Q: What is the target?

A: An SprT-like domain-containing protein from a Candidatus Poseidoniales archaeon, possibly just one domain of it.

Q: The target's sequence is: MPRPTPAQHEALLRLREHVVSHMNDLGMLGPGNQELLFNTPLGVLRKNATQRHGVTRWKRHQEGLELLTVDLHPRLLTEEWTDYGTFVMFHEFIHALGWRAHDAEFRSLEARWPNKQAVSQGPLFTNTLRLEQAKWIWYCPSCEGKFPRKRRANGRFQCRGCKVNLLDMPRSSSR

The starting design, a 65-residue minibinder, is: RKVKVKVDGKVRTFTLDEDDDYEDLIEALAEGEPVYLAVDDNDTIPDYSLPEYGGPPPPVAKKSR

Predicted structure:
Amino acid sequence: MPRPTPAQHEALLRLREHVVSHMNDLGMLGPGNQELLFNTPLGVLRKNATQRHGVTRWKRHQEGLELLTVDLHPRLLTEEWTDYGTFVMFHEFIHALGWRAHDAEFRSLEARWPNKQAVSQGPLFTNTLRLEQAKWIWYCPSCEGKFPRKRRANGRFQCRGCKVNLLDMPRSSSR
Amino acid sequence: RKVKVKVDGKVRTFTLDEDDDYEDLIEALAEGEPVYLAVDDNDTIPDYSLPEYGGPPPPVAKKSR
């Protein structure tokens, strides 16, 4: 697991202050929960992750599970993604409080987050990460759909909607 | 390397391409989260996405014949 830089760590601490304040305002924190969240180690995901944005990590023991860390993708720690990054940490803190599965109760708690525009940024963030690491764009000549990827399609993939073969464009030429 | 995925209530085994980064997929499967897989004729996973983070279904892997 990569270690956060001092600047990344400070950004994680600022996000936590914001999230805990919001959760307290929403009435989500029972006795001891604020202390639990403030004592939770914070970290970062590997910088080349493309599809996971935050992770709550547990260690299994004979007696049960130990909360280890809440890790966020390091790109969430930039000004551009602060609102979405704050939501991602909120999502992970619900896990840290013990709602480990994405069941109906988890979704009920998650839905209480007030900034709905931030919540909707997940697909945009994934696409941003894919584009940054892409060497190729898989291109549909029918609908002009673009799918950034690290390797060529090599004729092995079709556009789901158009059912035509995707063509390989080098990322630099796709603009 | 191989992974086991429950598909329609049955466990199926797929082979991962050593040249790709599957860390996010492996972690999602370990947590029991749903995943979208593009599977080819050799039961490999040349592409995938994770709907939890808003990933749409991936492009369709072509079947031989």

Where does it sit?

A: On an arginine-rich surface running from the target's Arg46, Gln51 and Arg52 to its Trp138, Arg149, Phe157 and Arg160. All structures and binding effects here come from computation, not measurement.

Q: The first trial is K62L. The binder's Lys62 lies against the target's Arg156, Phe157 and Gln158 and hydrogen-bonds to Asn165. Does the swap improve predicted recognition?

A: No; recognition is unaffected, so the starting design remains the current lead. Leucine loses Asn165 but keeps the other packing and a backbone hydrogen bond to Arg156, which probably matter more.

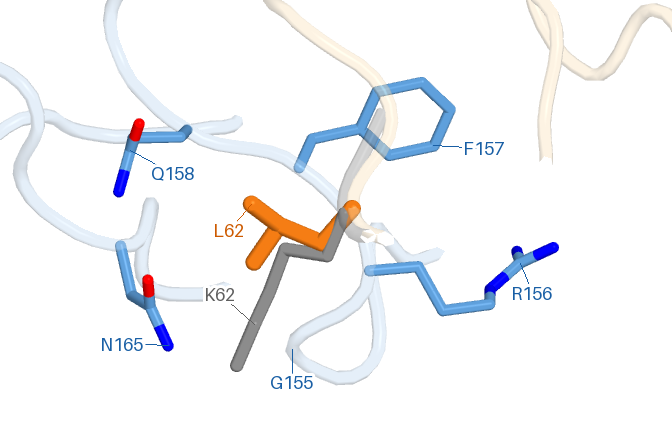
K62L beside the target's Arg156, Phe157, Gln158 and Asn165, with the old side chain gray, the new one orange and target residues blue. Each close-up shows one of several predicted models, with close polar atoms joined by dashes; a bond that most other predictions lack is treated as absent in the text.

Q: The binder's loop residue Tyr53 touches the target's Gln51, Arg52 and His53 and hydrogen-bonds to the Gly54 backbone. Say whether Y53F raises predicted binding.

A: It does, and this becomes the current lead. Phe53 keeps the target's His53 and now meets Val88 and His91. Shedding the hydroxyl likely lets the ring settle against a less polar patch.

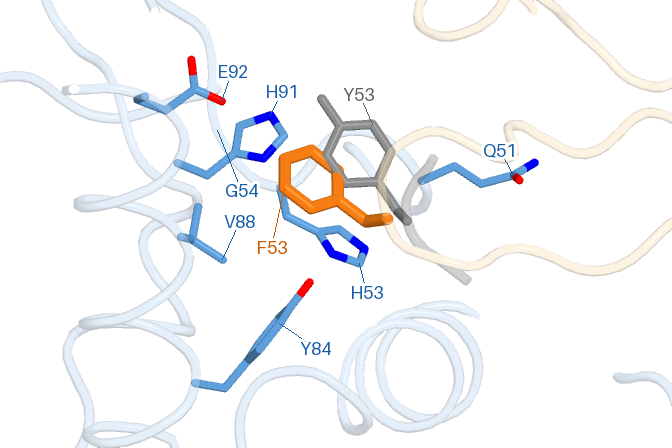
Y53F among the target's Gln51, His53, Gly54, Val88 and His91.

Q: Next door, the binder's Glu52 hydrogen-bonds to the target's His91 and His102, close to Glu92. Does E52A strengthen or weaken the modelled complex?

A: It does neither, so Glu52 stays. Alanine only grazes the histidines. Relief from repulsion by Glu92 may offset the lost hydrogen bonds.

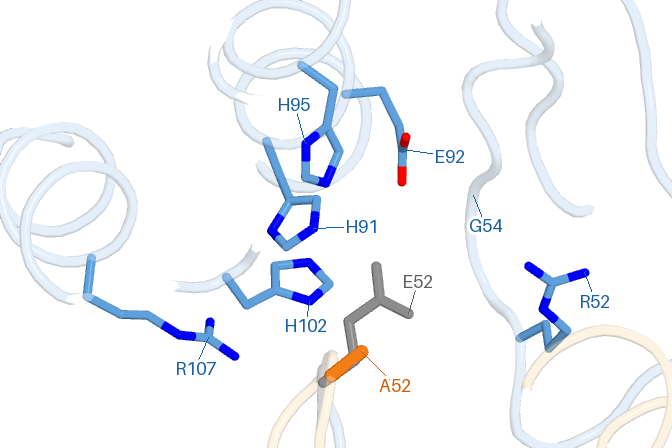
E52A near the target's His91, Glu92, His102 and Arg107.

Q: Now Y48L with F53V. The binder's strand residue Tyr48 rests on the target's Gln51 and makes backbone hydrogen bonds to it and Arg130, while Phe53 meets His53, Val88 and His91. Does the pair improve predicted recognition?

A: No, recognition worsens sharply, and both are dropped. The binder cannot be placed reliably, so no new contacts can be described. Smaller side chains may leave gaps where the rings sat, but either swap could be responsible.

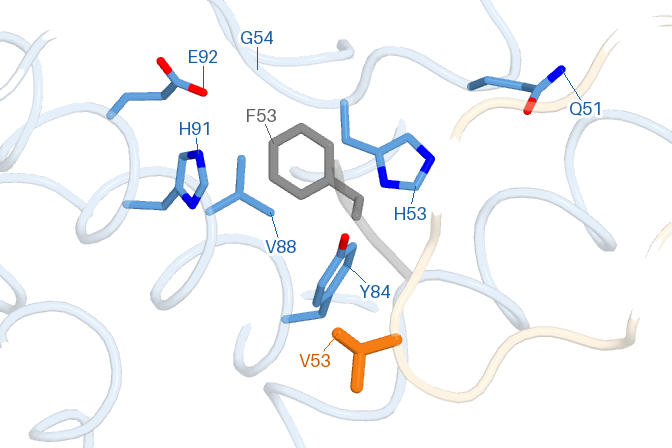
F53V, with the variant laid onto the earlier design's pose, near the target's His53, Val88 and His91.

Q: In the binder's helix, Glu31 forms a salt bridge with the target's Arg52. Say whether E31Q raises predicted binding.

A: It doesn't; binding is flat, and the current lead stands. Glutamine hydrogen-bonds to Arg52, and the binder's Glu33 picks up a salt bridge there, perhaps compensating.

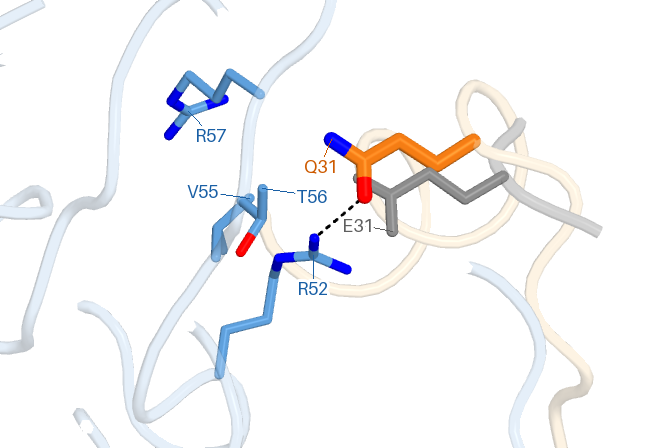
E31Q beside the target's Arg52 and Arg57.

Q: Pro57, in the binder's tail, leans on the target's Arg160. Does P57D strengthen or weaken the modelled complex?

A: It weakens it greatly and is discarded. Aspartate still touches Arg160 but forms no salt bridge. The contacts explain little; proline's ring may hold the tail in a shape that fits.

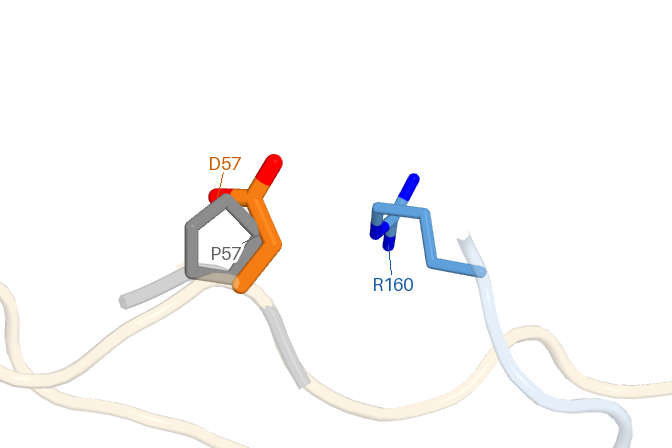
P57D against the target's Arg160.

Q: Ala28, in the binder's helix, only brushes the target's Arg52. Does A28D improve predicted recognition?

A: No, recognition worsens greatly, so alanine stays. Asp28 contacts the target's Arg52 and Val55 and pairs with Arg57, but the binder's Glu27 and Glu31 lose their salt bridges to Arg52. Despite new bridges elsewhere, the added bulk and charge seem to upset the helix's fit.

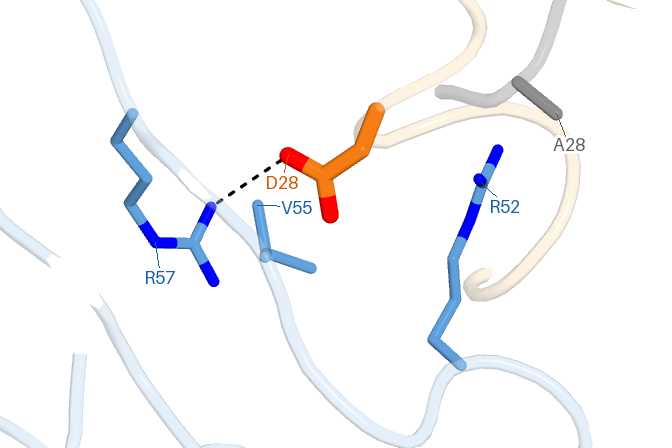
A28D, with the old binder laid onto the new pose, near the target's Arg52, Val55 and Arg57.

Q: Next come L50F and V60E. The binder's Leu50 touches the target's Gln51 and bonds to it through the backbone; Val60 rests on Arg160 and pairs backbones with Gln158. Say whether these raise predicted binding.

A: They don't; they lower it steeply, and neither is kept. Phe50 adds contact with the target's Arg52, while Glu60 leaves Arg160, bonding to Gln158 and forming a salt bridge with Lys163. Lost packing or the bulkier ring could be the cause.

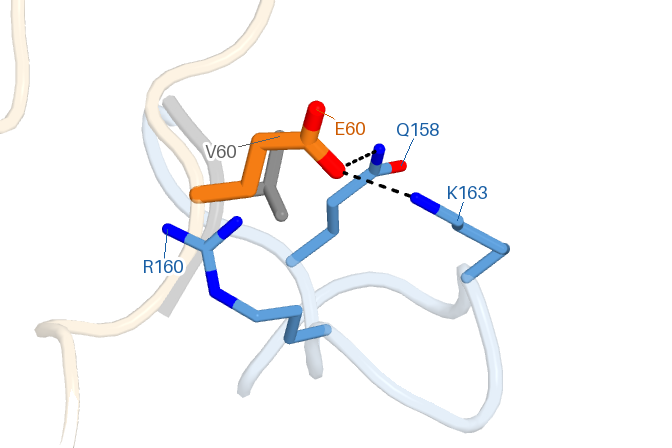
V60E near the target's Gln158, Arg160 and Lys163.

Q: The binder's helix residue Glu23 lies against the target's Arg46. Does E23Q strengthen or weaken the modelled complex?

A: It does neither, leaving the current lead unchanged. Glutamine makes the same contact, suggesting the charge is dispensable here.

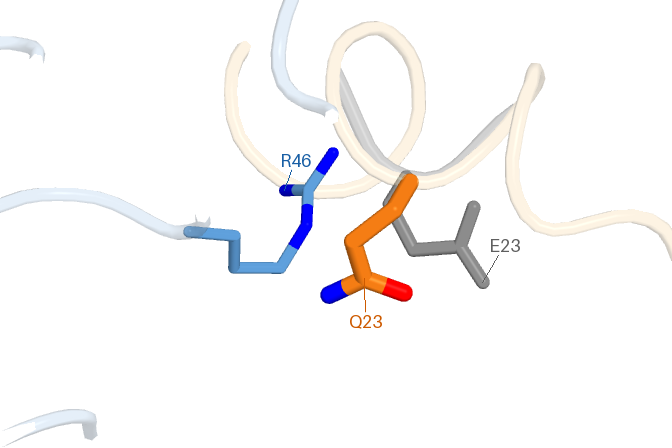
E23Q beside the target's Arg46.

Q: What about E31D with E52Q? The binder's Glu31 pairs with the target's Arg52, and its Glu52 bonds to His91 and His102. Do these improve predicted recognition?

A: No; recognition is unaffected, and neither is adopted. Asp31 keeps the salt bridge, while Gln52 bonds to His91 and still touches His102. As in the single swaps, both positions appear tolerant.

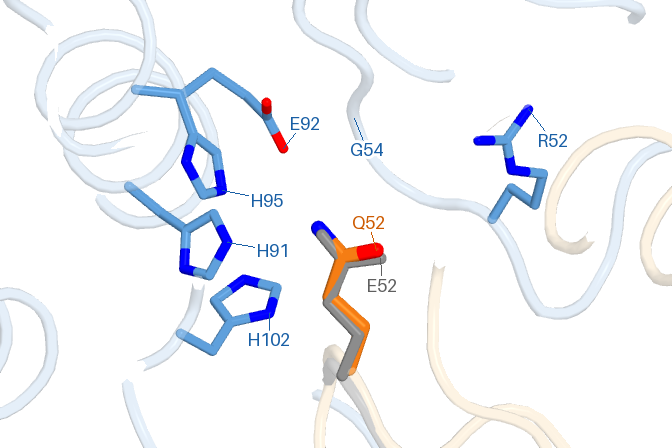
E52Q near the target's His91, Glu92 and His102.

Q: The backbone of the binder's Pro58 hydrogen-bonds to the target's Arg160. Say whether P58I raises predicted binding.

A: It doesn't; it lowers it sharply, so proline stays. Isoleucine loses that bond and merely skims the target's Arg149, Gln158 and Arg160. The binder's Tyr48 also loses its bond to Arg130. Proline probably keeps the backbone aimed at the target.

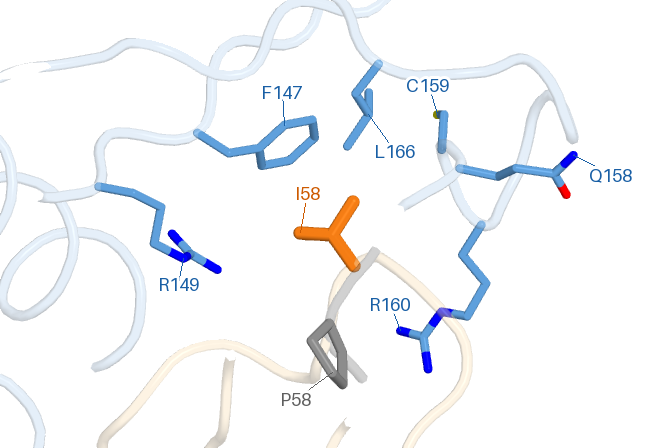
P58I near the target's Arg149, Gln158 and Arg160.

Q: Now D47M with K62N. The binder's strand residue Asp47 sits against the target's Trp138 and Phe157 and forms a salt bridge with Arg149; Lys62 lies along Arg156 to Gln158 and bonds to Asn165. Do they strengthen or weaken the modelled complex?

A: They weaken it greatly, and both are dropped. Asn62 adds hydrogen bonds to the target's Gly155 and Gln158. Met47 keeps the packing without the salt bridge, and the binder's Pro59 loses Trp138 and Phe147. Since position 62 tolerates leucine, the missing acid is the likelier cause, though it isn't isolated.

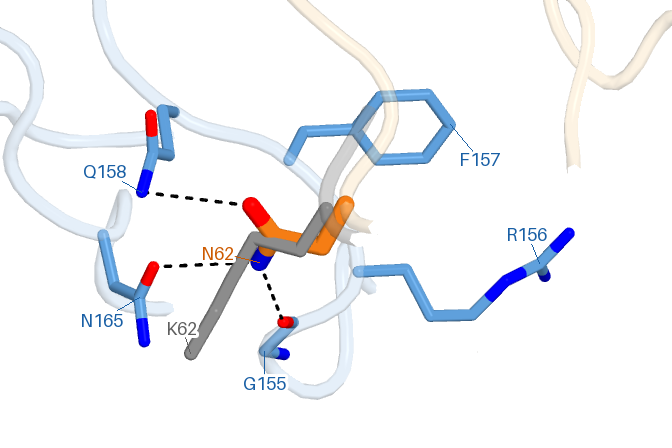
K62N beside the target's Gly155, Arg156, Gln158 and Asn165.

Q: The next trial combines D47I and L50N, where the binder's Asp47 pairs with the target's Arg149 and Leu50 rests on Gln51. Does predicted recognition improve?

A: No, it worsens greatly, and the current lead holds. Ile47 touches the target's Trp138 and Phe157 but loses Arg149; Asn50 retains only the backbone bond to Gln51. This again suggests the salt bridge matters, although leucine's lost packing may contribute.

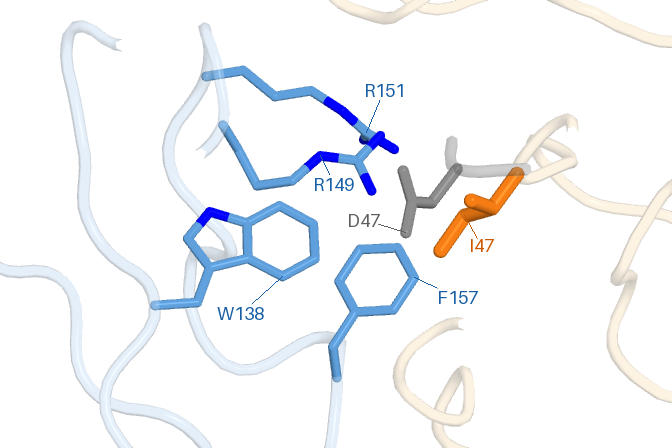
D47I among the target's Trp138, Arg149, Arg151 and Phe157.

Q: In the same binder strand, Pro46 touches the target's Phe157, and Ser49 hardly reaches Gln51. Say whether P46L with S49N raises predicted binding.

A: It does, and both swaps join Phe53 in the current lead. Leu46 keeps Phe157 and makes a backbone hydrogen bond to the target's Arg151, while Asn49 bonds to Arg130. The strand is plausibly better anchored, but the credit cannot be divided.

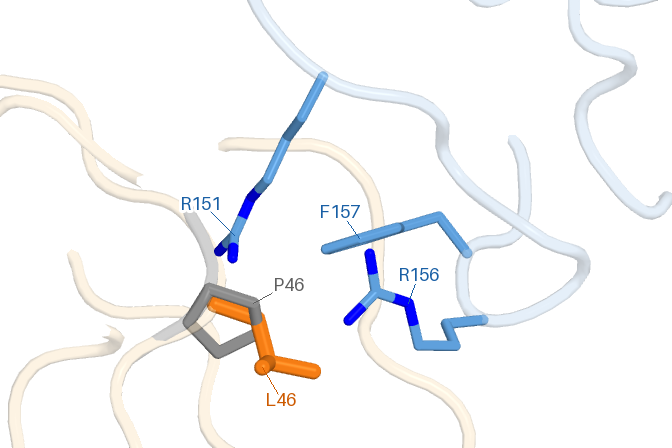
P46L beside the target's Arg151, Arg156 and Phe157.

Q: The binder's Pro59 nestles among the target's Trp138, Phe147, Phe157 and Leu166. Does P59L strengthen or weaken the modelled complex?

A: It weakens it, so Pro59 stays. Leucine slips out of that hydrophobic pocket and only grazes the target's Phe157 to Arg160. The compact ring apparently fits where a longer side chain cannot.

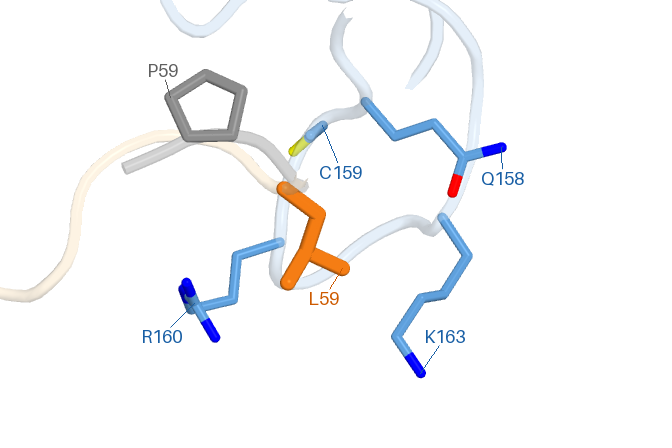
P59L, with the old binder laid onto the new pose, near the target's Gln158, Cys159 and Arg160.

Q: Now L50F with V60L. The binder's Leu50 touches and bonds to the target's Gln51, and Val60 rests on Arg160. Do these improve predicted recognition?

A: No, recognition worsens, and neither is kept. Phe50 reaches the target's Arg52 but loses the backbone bond to Gln51. Leu60 keeps Arg160 and adds Lys163, while the binder's Ala61 loses Phe157. Both pairs containing L50F fare poorly, which makes it suspect, but it is never tested alone.

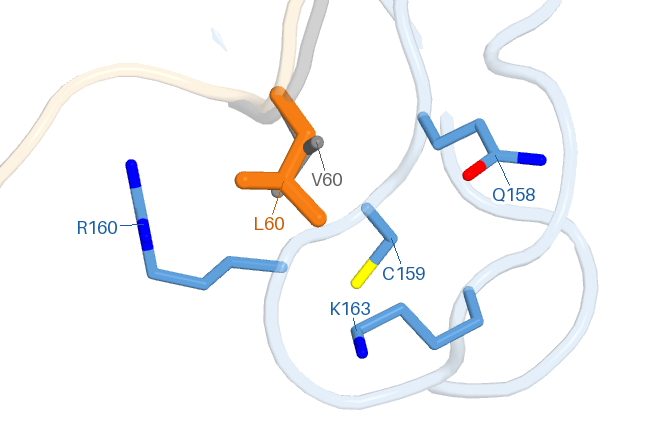
V60L near the target's Gln158, Arg160 and Lys163.

Q: Which design is best overall?

A: The one carrying Y53F, P46L and S49N, which is predicted to bind better than the start, with a confidently modelled interface: RKVKVKVDGKVRTFTLDEDDDYEDLIEALAEGEPVYLAVDDNDTILDYNLPEFGGPPPPVAKKSR

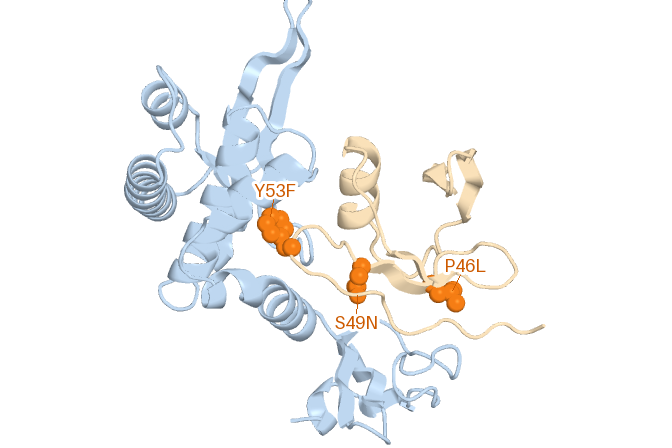
The whole final complex, with the target pale blue, the binder pale orange and side chains that differ from the start as orange spheres.

Q: What does this target want from a binder?

A: The predictions favor an acidic helix face, with the binder's Asp24 and Glu27 meeting the target's Arg46 and Arg52, and a small residue at 28. Along the binder's strand, they favor an acid at 47 for the target's Arg149, Leu46 and Asn49 together, and keeping Tyr48 and Leu50 against Gln51, though these preferences rest on paired swaps.

They also favor phenylalanine at binder position 53, against the target's Val88 and His91, and prolines at 57 to 59, the last filling the pocket by Trp138 and Phe157. Val60 is best left beside the target's Arg160, while binder positions 23, 31, 52 and 62 look forgiving.

The predictions argue against replacing those prolines, shrinking both aromatic rings at 48 and 53, or adding acids just because the target is basic: even a new salt bridge can come with a poorer overall fit.